Client: The target is a PqqD family protein from Bacteroidia: MKIKENYRVREIAGENLIVEQGKSQADMTKVISLNNTALFLWKELKGNDFSLEDVAHVLMNHYSIPKEQALIDAQKWVNALSSCGVIG

The starting nanobody, numbered sequentially along its chain, is: QVQLVESGGGLVQAGGSLRLSCAASGRTDLILIVGWFRQAPGKEREIVGAINLKKSATYYADSVRGRVTISRDYAQNTVYLQMNSLKPEDTAVYYCAAILSVDSSPDFWIVNSMYWGQGTQVTVSS

This is the structural model for those sequences.
Amino acid sequence: MKIKENYRVREIAGENLIVEQGKSQADMTKVISLNNTALFLWKELKGNDFSLEDVAHVLMNHYSIPKEQALIDAQKWVNALSSCGVIG
Amino acid sequence: QVQLVESGGGLVQAGGSLRLSCAASGRTDLILIVGWFRQAPGKEREIVGAINLKKSATYYADSVRGRVTISRDYAQNTVYLQMNSLKPEDTAVYYCAAILSVDSSPDFWIVNSMYWGQGTQVTVSS
Repeated sequence: MKIKENYRVREIAGENLIVEQGKSQADMTKVISLNNTALFLWKELKGNDFSLEDVAHVLMNHYSIPKEQALIDAQKWVNALSSCGVIG
Repeated sequence: QVQLVESGGGLVQAGGSLRLSCAASGRTDLILIVGWFRQAPGKEREIVGAINLKKSATYYADSVRGRVTISRDYAQNTVYLQMNSLKPEDTAVYYCAAILSVDSSPDFWIVNSMYWGQGTQVTVSS
């Protein structure tokens, strides 16, 4: 799966928001706010093909958490972005 | 469920000032960001600026930087757009919009609801 190329993260008024580029300059018809962990995953995985296990591995390496917890968090991140059509 | 009503639009001469209001009702406790947008005839809707109601952070587009100020009245659930030194190029329909926060987990926030007001016309004449 991969983050779609027409999405970018912009900092607007203190929030890190996913915006779809190419619909309009400032059109925020669909908006997702990322916390620091979700933003880190975005930055690490943008431009790459990845699996759920790849996401979990990035979390384990950075946060030193058990594999079971990393898989749970990775699934939450993938589900949130997939439900909004940001990854495919 | 949030309703937004803009007011304060009208006709103003170039160099003048105007204050727009965005009154919010309904689930105003969920509002994360209030943004001001504008759409001139034949152009796409563009952001003017935004205020984060939880962090009190602001954002202003380059096209209006130094000429506009966004503020809030917490007691009246109202956000204002003060516009100074108005130019004919500022002629547009101005909209406020609210982005609601949805608490999904402590690790992730997903903001997926955006509510728009009906718009108020601002016309700047020479």

Consultant: Every structure and change in binding here is computed, and none is measured.

Client: After N52D and I99F, how well does the nanobody bind?

Consultant: Probably far less well. In the starting design, CDR2's Asn52 hydrogen-bonds to the target's Ala13 backbone and Glu15, while CDR3's Ile99 rests on target Val31. The mutant has no reliable pose. Aspartate may repel Glu15, or phenylalanine may be too bulky, but neither is tested alone.

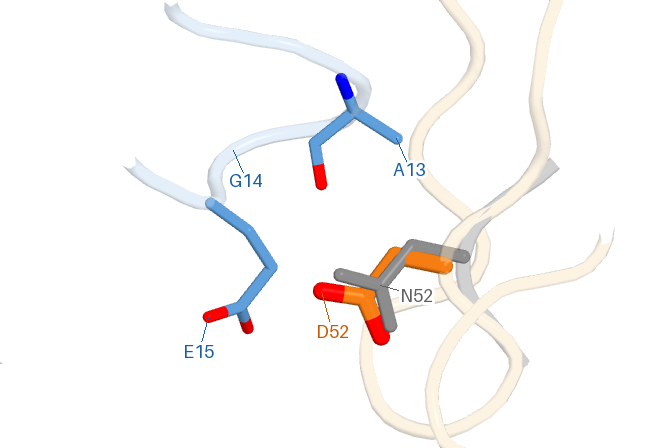
N52D beside target Ala13, Gly14 and Glu15, with the old side chain gray, the new one orange and target residues blue. The close-ups each come from a single predicted structure, whose polar contacts are dashed; the text goes by what most predictions agree on, which may be fewer bonds.

Client: Weaker or stronger with L32R, Y59W and I99Y?

Consultant: Weaker, by prediction, so the starting design remains the running best. Its Leu32, in CDR1, touches target Glu15, and its Tyr59, in CDR2, hydrogen-bonds to target Arg10 and lies against Ile12 and Ala13. Tryptophan lacks tyrosine's hydroxyl, and position 99 again gets a ring, but without a dependable pose the cause stays open.

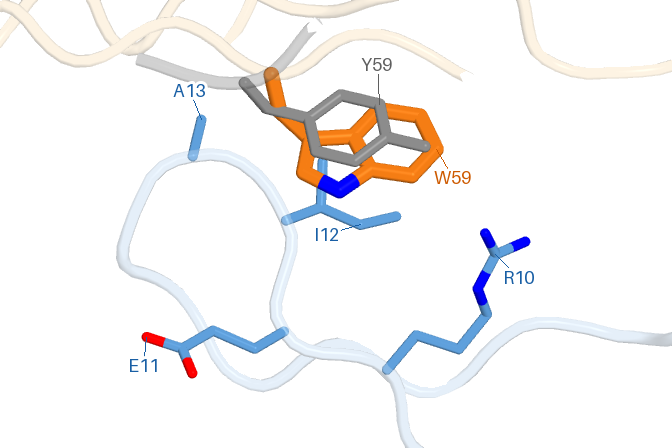
Y59W beside target Arg10, Glu11, Ile12 and Ala13.

Client: P106N with N112H: good idea or bad for binding?

Consultant: Good, as predicted affinity rises, and this becomes the running best. In CDR3, His112 keeps asparagine's backbone hydrogen bond with target Val31, while its polar ring adds packing on Val31 and a hydrogen bond to target Ser33. The binder's Trp109 and Val111 gain contacts with target Cys84 and Lys30, respectively. Position 106 only grazes the target either way, so histidine is the likelier contributor, though it isn't isolated.

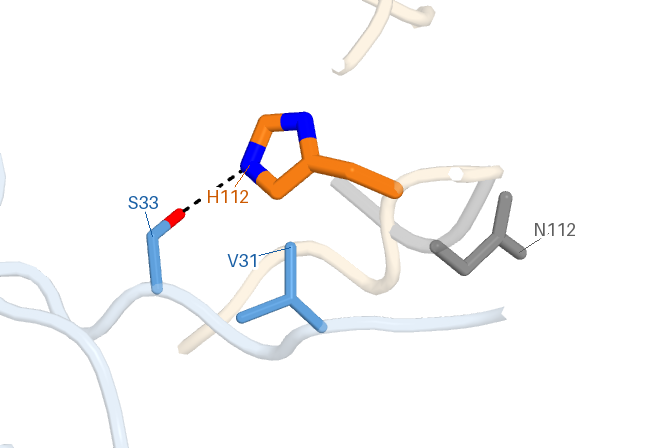
N112H beside target Val31 and Ser33, with the old binder laid onto the new pose.

Client: How well does it bind after V102I, S105L and I110T?

Consultant: Probably about as well as before, so the running best stands. CDR3 positions 102 and 105 make no lasting target contact with either side chain. Position 110 bonds to target Ser33 backbone to backbone, which threonine does just as isoleucine does.

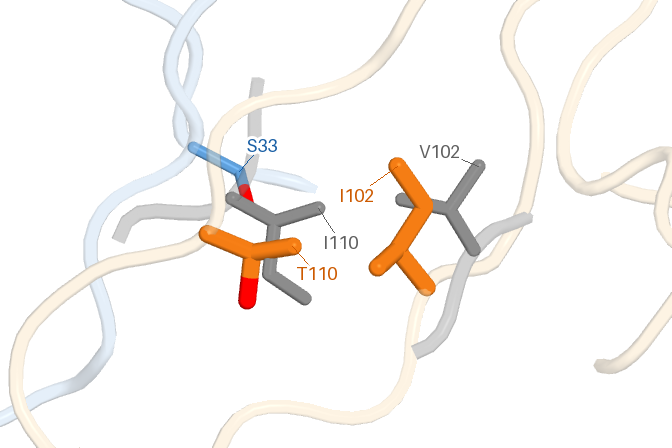
I110T and V102I, with target Ser33.

Client: Is it weaker or stronger with N52E, T58V and M114Q?

Consultant: Much weaker in the prediction, with no trustworthy pose. Binder position 52 again turns acidic near target Glu15. CDR3's Met114 packs against target Met28 and Thr29, which polar glutamine may do less well, whereas CDR2's Thr58 only brushes target Ala13. The blame can't be divided.

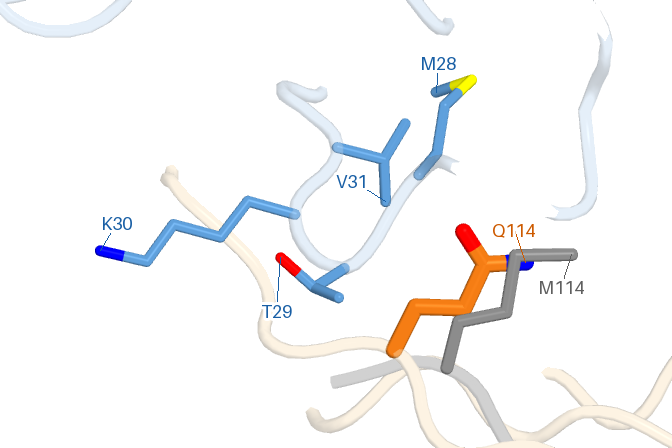
M114Q beside target Met28, Thr29, Lys30 and Val31.

Client: Are I51S, I99L and F108Y a good idea?

Consultant: Neither good nor bad: predicted binding holds steady, and they aren't kept. Binder position 51 hardly reaches the target, and Leu99 covers target Val31 as isoleucine does. In CDR3, Tyr108 gains a hydrogen bond to target Asp73 but loses phenylalanine's packing on Ala38 and Trp77. Elsewhere the binder gains a bond from Ser113 to target Lys30 and loses His112's packing on Val31, so the changes may cancel.

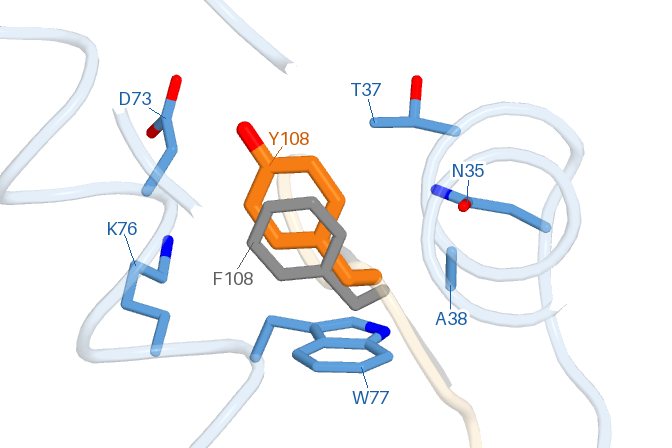
F108Y beside target Asn35, Thr37, Ala38, Asp73, Lys76 and Trp77.

Client: After I110T alone, how well does it bind?

Consultant: Probably about the same. The backbone bond with target Ser33 persists, and the binder's Ser113 picks up a hydrogen bond to target Lys30 without evident benefit. The running best keeps Ile110.

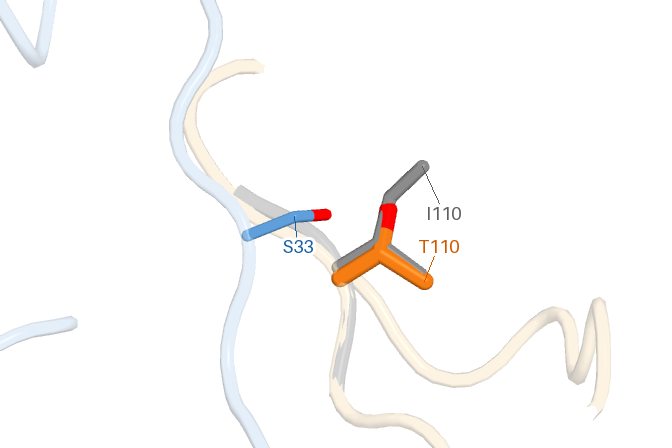
I110T beside target Ser33.

Client: Weaker or stronger with F108G, W109I and V111L?

Consultant: Stronger, as modelled, and all three join the running best. Gly108 gives up phenylalanine's broad packing but retains the backbone bond with target Asn35. Ile109 loses tryptophan's contacts with target Ile18, Ile32 and Cys84, keeps Leu34, Ala80 and Leu81, and takes over Ala38 and Trp77 from Phe108. Leu111 still lies on target Lys30, while the binder's Asp107 loses its bond to Asn35. One compact side chain may fit this hydrophobic patch better than two rings, though the credit belongs to the set.

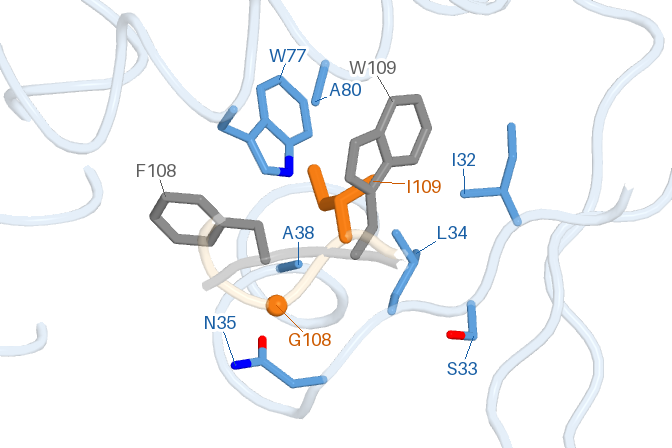
W109I and F108G beside target Ile32, Ser33, Leu34, Asn35, Ala38, Trp77 and Ala80.

Client: H112W: good or bad for binding?

Consultant: Bad, with a large predicted drop. Tryptophan keeps the backbone bond with target Val31 and reaches Glu15, Leu17 and Ser33, but loses histidine's packing on Val31 and hydrogen bond to Ser33. The site seems to prefer a smaller ring that can make that bond.

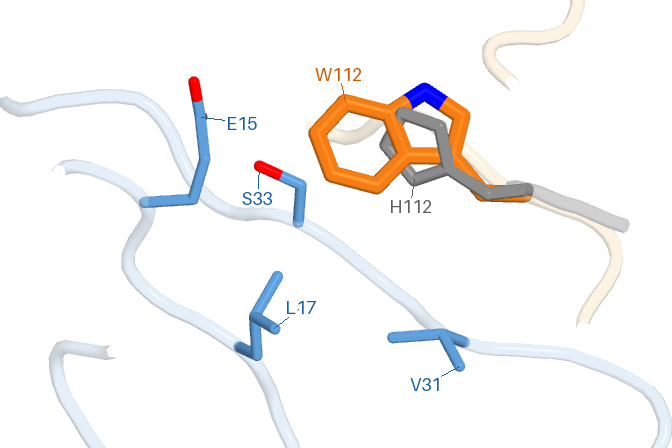
H112W beside target Glu15, Leu17, Val31 and Ser33.

Client: How well does the current running best bind after I110T?

Consultant: Probably better than before, and Thr110 is carried forward. Its backbone bond with target Ser33 is unchanged, but the binder's framework residues Phe37 and Trp116 now pack against target Gln25. Since this mutation was neutral earlier, its value may depend on the new neighbours at 108, 109 and 111. The local contacts don't explain the gain.

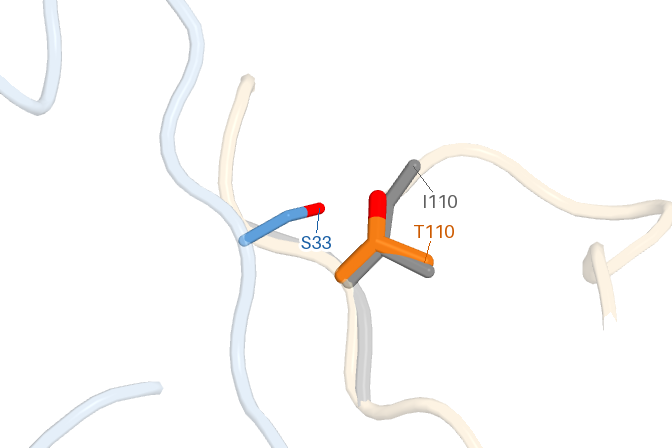
I110T next to target Ser33.

Client: Stronger or weaker with N52M, D107Q and T110D?

Consultant: Weaker, the prediction says. Met52 touches target Ala13 and Glu15 but loses asparagine's hydrogen bond to the Ala13 backbone. The binder's Lys55 also loses its bond to target Gly14 and salt bridge with Glu15. Gln107 gives up aspartate's contact with target Lys76, while Asp110 keeps the backbone bond. The lost polar contacts plausibly account for the decline.

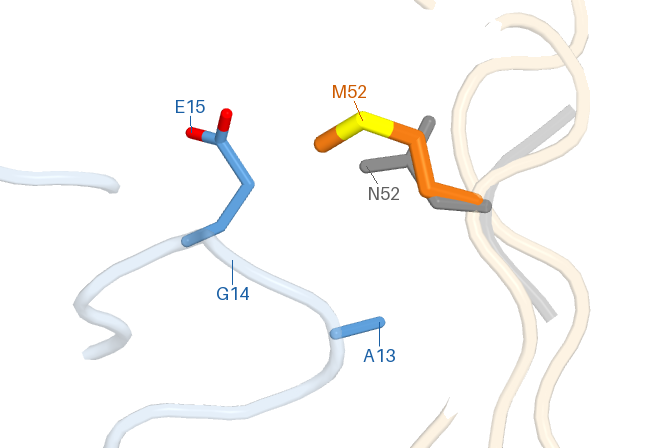
N52M beside target Ala13, Gly14 and Glu15.

Client: Good idea or bad to make T58R, L111I and M114Y?

Consultant: Bad; predicted binding drops. Arg58, like threonine, scarcely meets target Ala13. Ile111 stays on target Lys30 but trades Ile32 for Cys84. Tyr114 keeps methionine's contacts and adds target Lys30 and Val31, yet the binder's Phe37 and Trp116 both leave target Gln25.

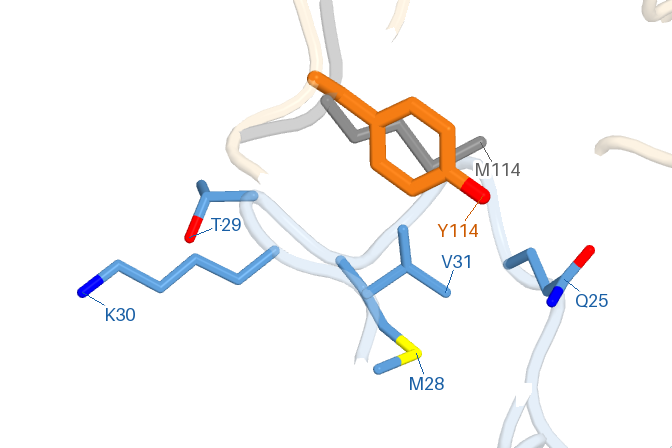
M114Y beside target Gln25, Met28, Thr29, Lys30 and Val31.

Client: After M114Y by itself, how well does it bind?

Consultant: Probably far less well. Tyrosine makes the same extra contacts, and the binder's Trp116 gains packing on target Met28. But the framework again lets go of target Gln25, and its Arg45 loses target Ala26. I infer that the rigid ring pushes the framework away where flexible methionine doesn't.

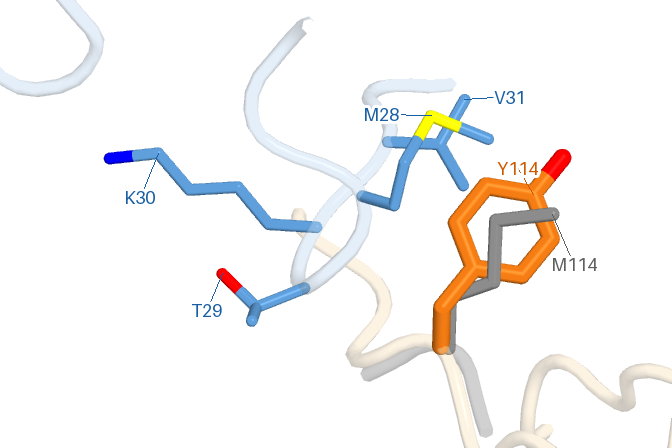
M114Y beside target Met28, Thr29, Lys30 and Val31.

Client: Weaker or stronger with T110L, H112L and S113D?

Consultant: Predicted weaker. The backbone bonds survive at binder positions 110 and 112, and Asp113 forms a salt bridge with target Lys30, which serine only skims. However, Leu112 lacks histidine's packing on target Val31 and bond to Ser33, and the binder's Phe37 leaves target Gln25. The salt bridge apparently can't compensate.

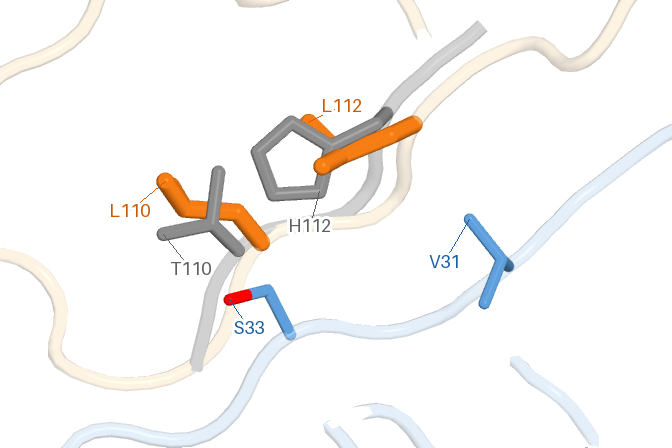
H112L and T110L beside target Val31 and Ser33.

Client: Y59D, I109T and T110Q: a good idea for binding?

Consultant: No, computed affinity falls. Asp59 bonds to the target's Ala13 backbone but loses tyrosine's hold on Arg10 and Ile12. Smaller, polar Thr109 keeps target Leu34 and Ala80 but no longer reaches Ala38, Trp77 or Leu81. Gln110 preserves the backbone bond, while the binder's Asp107 leaves target Lys76. Thinner packing at two sites is a likely cause.

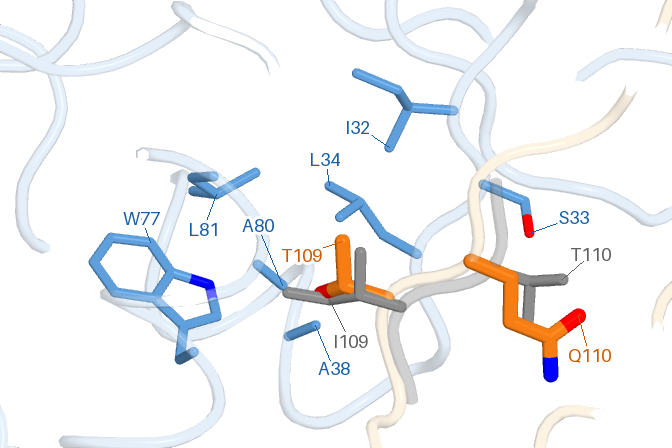
I109T and T110Q beside target Ile32, Ser33, Leu34, Ala38, Trp77, Ala80 and Leu81.

Client: How well does it bind after K55R and A57S?

Consultant: Probably about as well as before, so the running best is unchanged. In CDR2, Arg55 keeps the salt bridge with target Glu15 but drops lysine's bond to the Gly14 backbone. Ser57 sits on target Ala13 as alanine does. Preserving charge and small size seems to suffice.

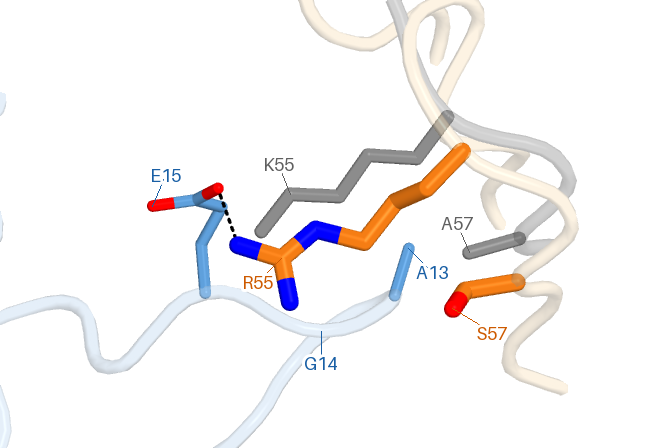
K55R and A57S beside target Ala13, Gly14 and Glu15.

Client: And with S113R and M114Y, weaker or stronger?

Consultant: Much weaker, as predicted. Arg113 only brushes target Thr29, losing serine's faint contact with Lys30. Tyr114 adds target Val31, but the framework again loses Gln25 and Ala26. That resembles M114Y alone, so arginine needn't be the cause.

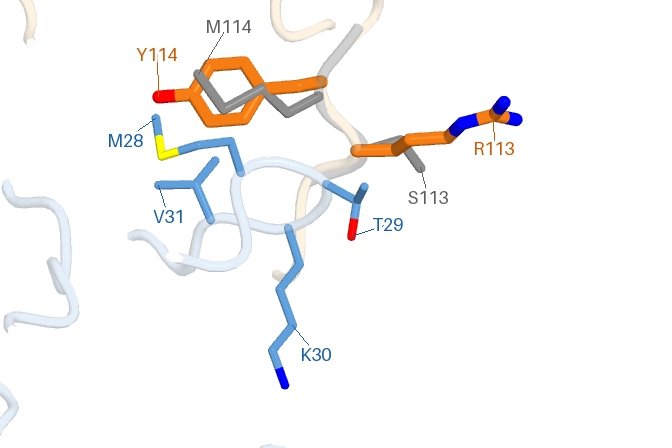
M114Y and S113R beside target Met28, Thr29, Lys30 and Val31.

Client: Which design is best overall?

Consultant: The one carrying P106N, F108G, W109I, I110T, V111L and N112H, all in CDR3. It is predicted to bind far better than the start, with moderate confidence in the modelled interface: QVQLVESGGGLVQAGGSLRLSCAASGRTDLILIVGWFRQAPGKEREIVGAINLKKSATYYADSVRGRVTISRDYAQNTVYLQMNSLKPEDTAVYYCAAILSVDSSNDGITLHSMYWGQGTQVTVSS

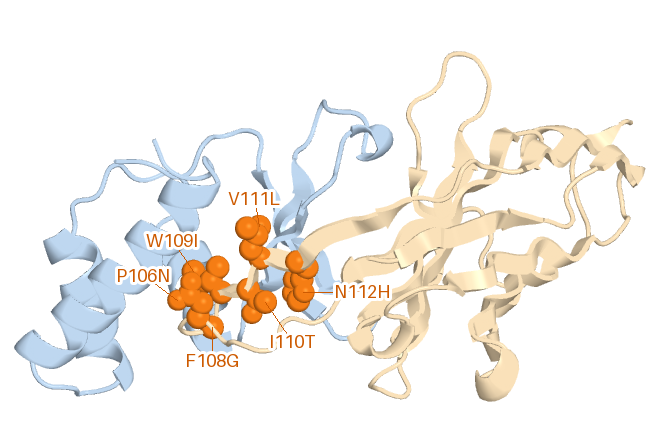
The final complex, with the target pale blue, the binder pale orange and side chains that differ from the start as orange spheres.

Client: What does this target want from a binder?

Consultant: The predictions favor a CDR3 whose backbone pairs with the target, through positions 108, 110, 112 and 114 bonding to target Asn35, Ser33, Val31 and Thr29. Along it they favor glycine at 108, isoleucine at 109 in the hydrophobic patch around target Trp77, and leucine at 111, as a set, with threonine at 110 in that setting. Histidine suits 112, where it both packs and hydrogen-bonds, and methionine suits 114, leaving the framework against target Gln25 and Ala26.

In CDR2 they favor keeping Asn52 for the target's Ala13 backbone, a positive charge at 55 for Glu15, a small residue at 57 and Tyr59 for Arg10 and Ile12. An aliphatic residue at binder position 99 covers target Val31.

The clearest things to avoid are tryptophan at 112 and tyrosine at 114, each predicted to be very costly alone despite touching more target residues. Acids at 52, rings at 99 and threonine at 109 also look unfavorable, though they appear only in combinations.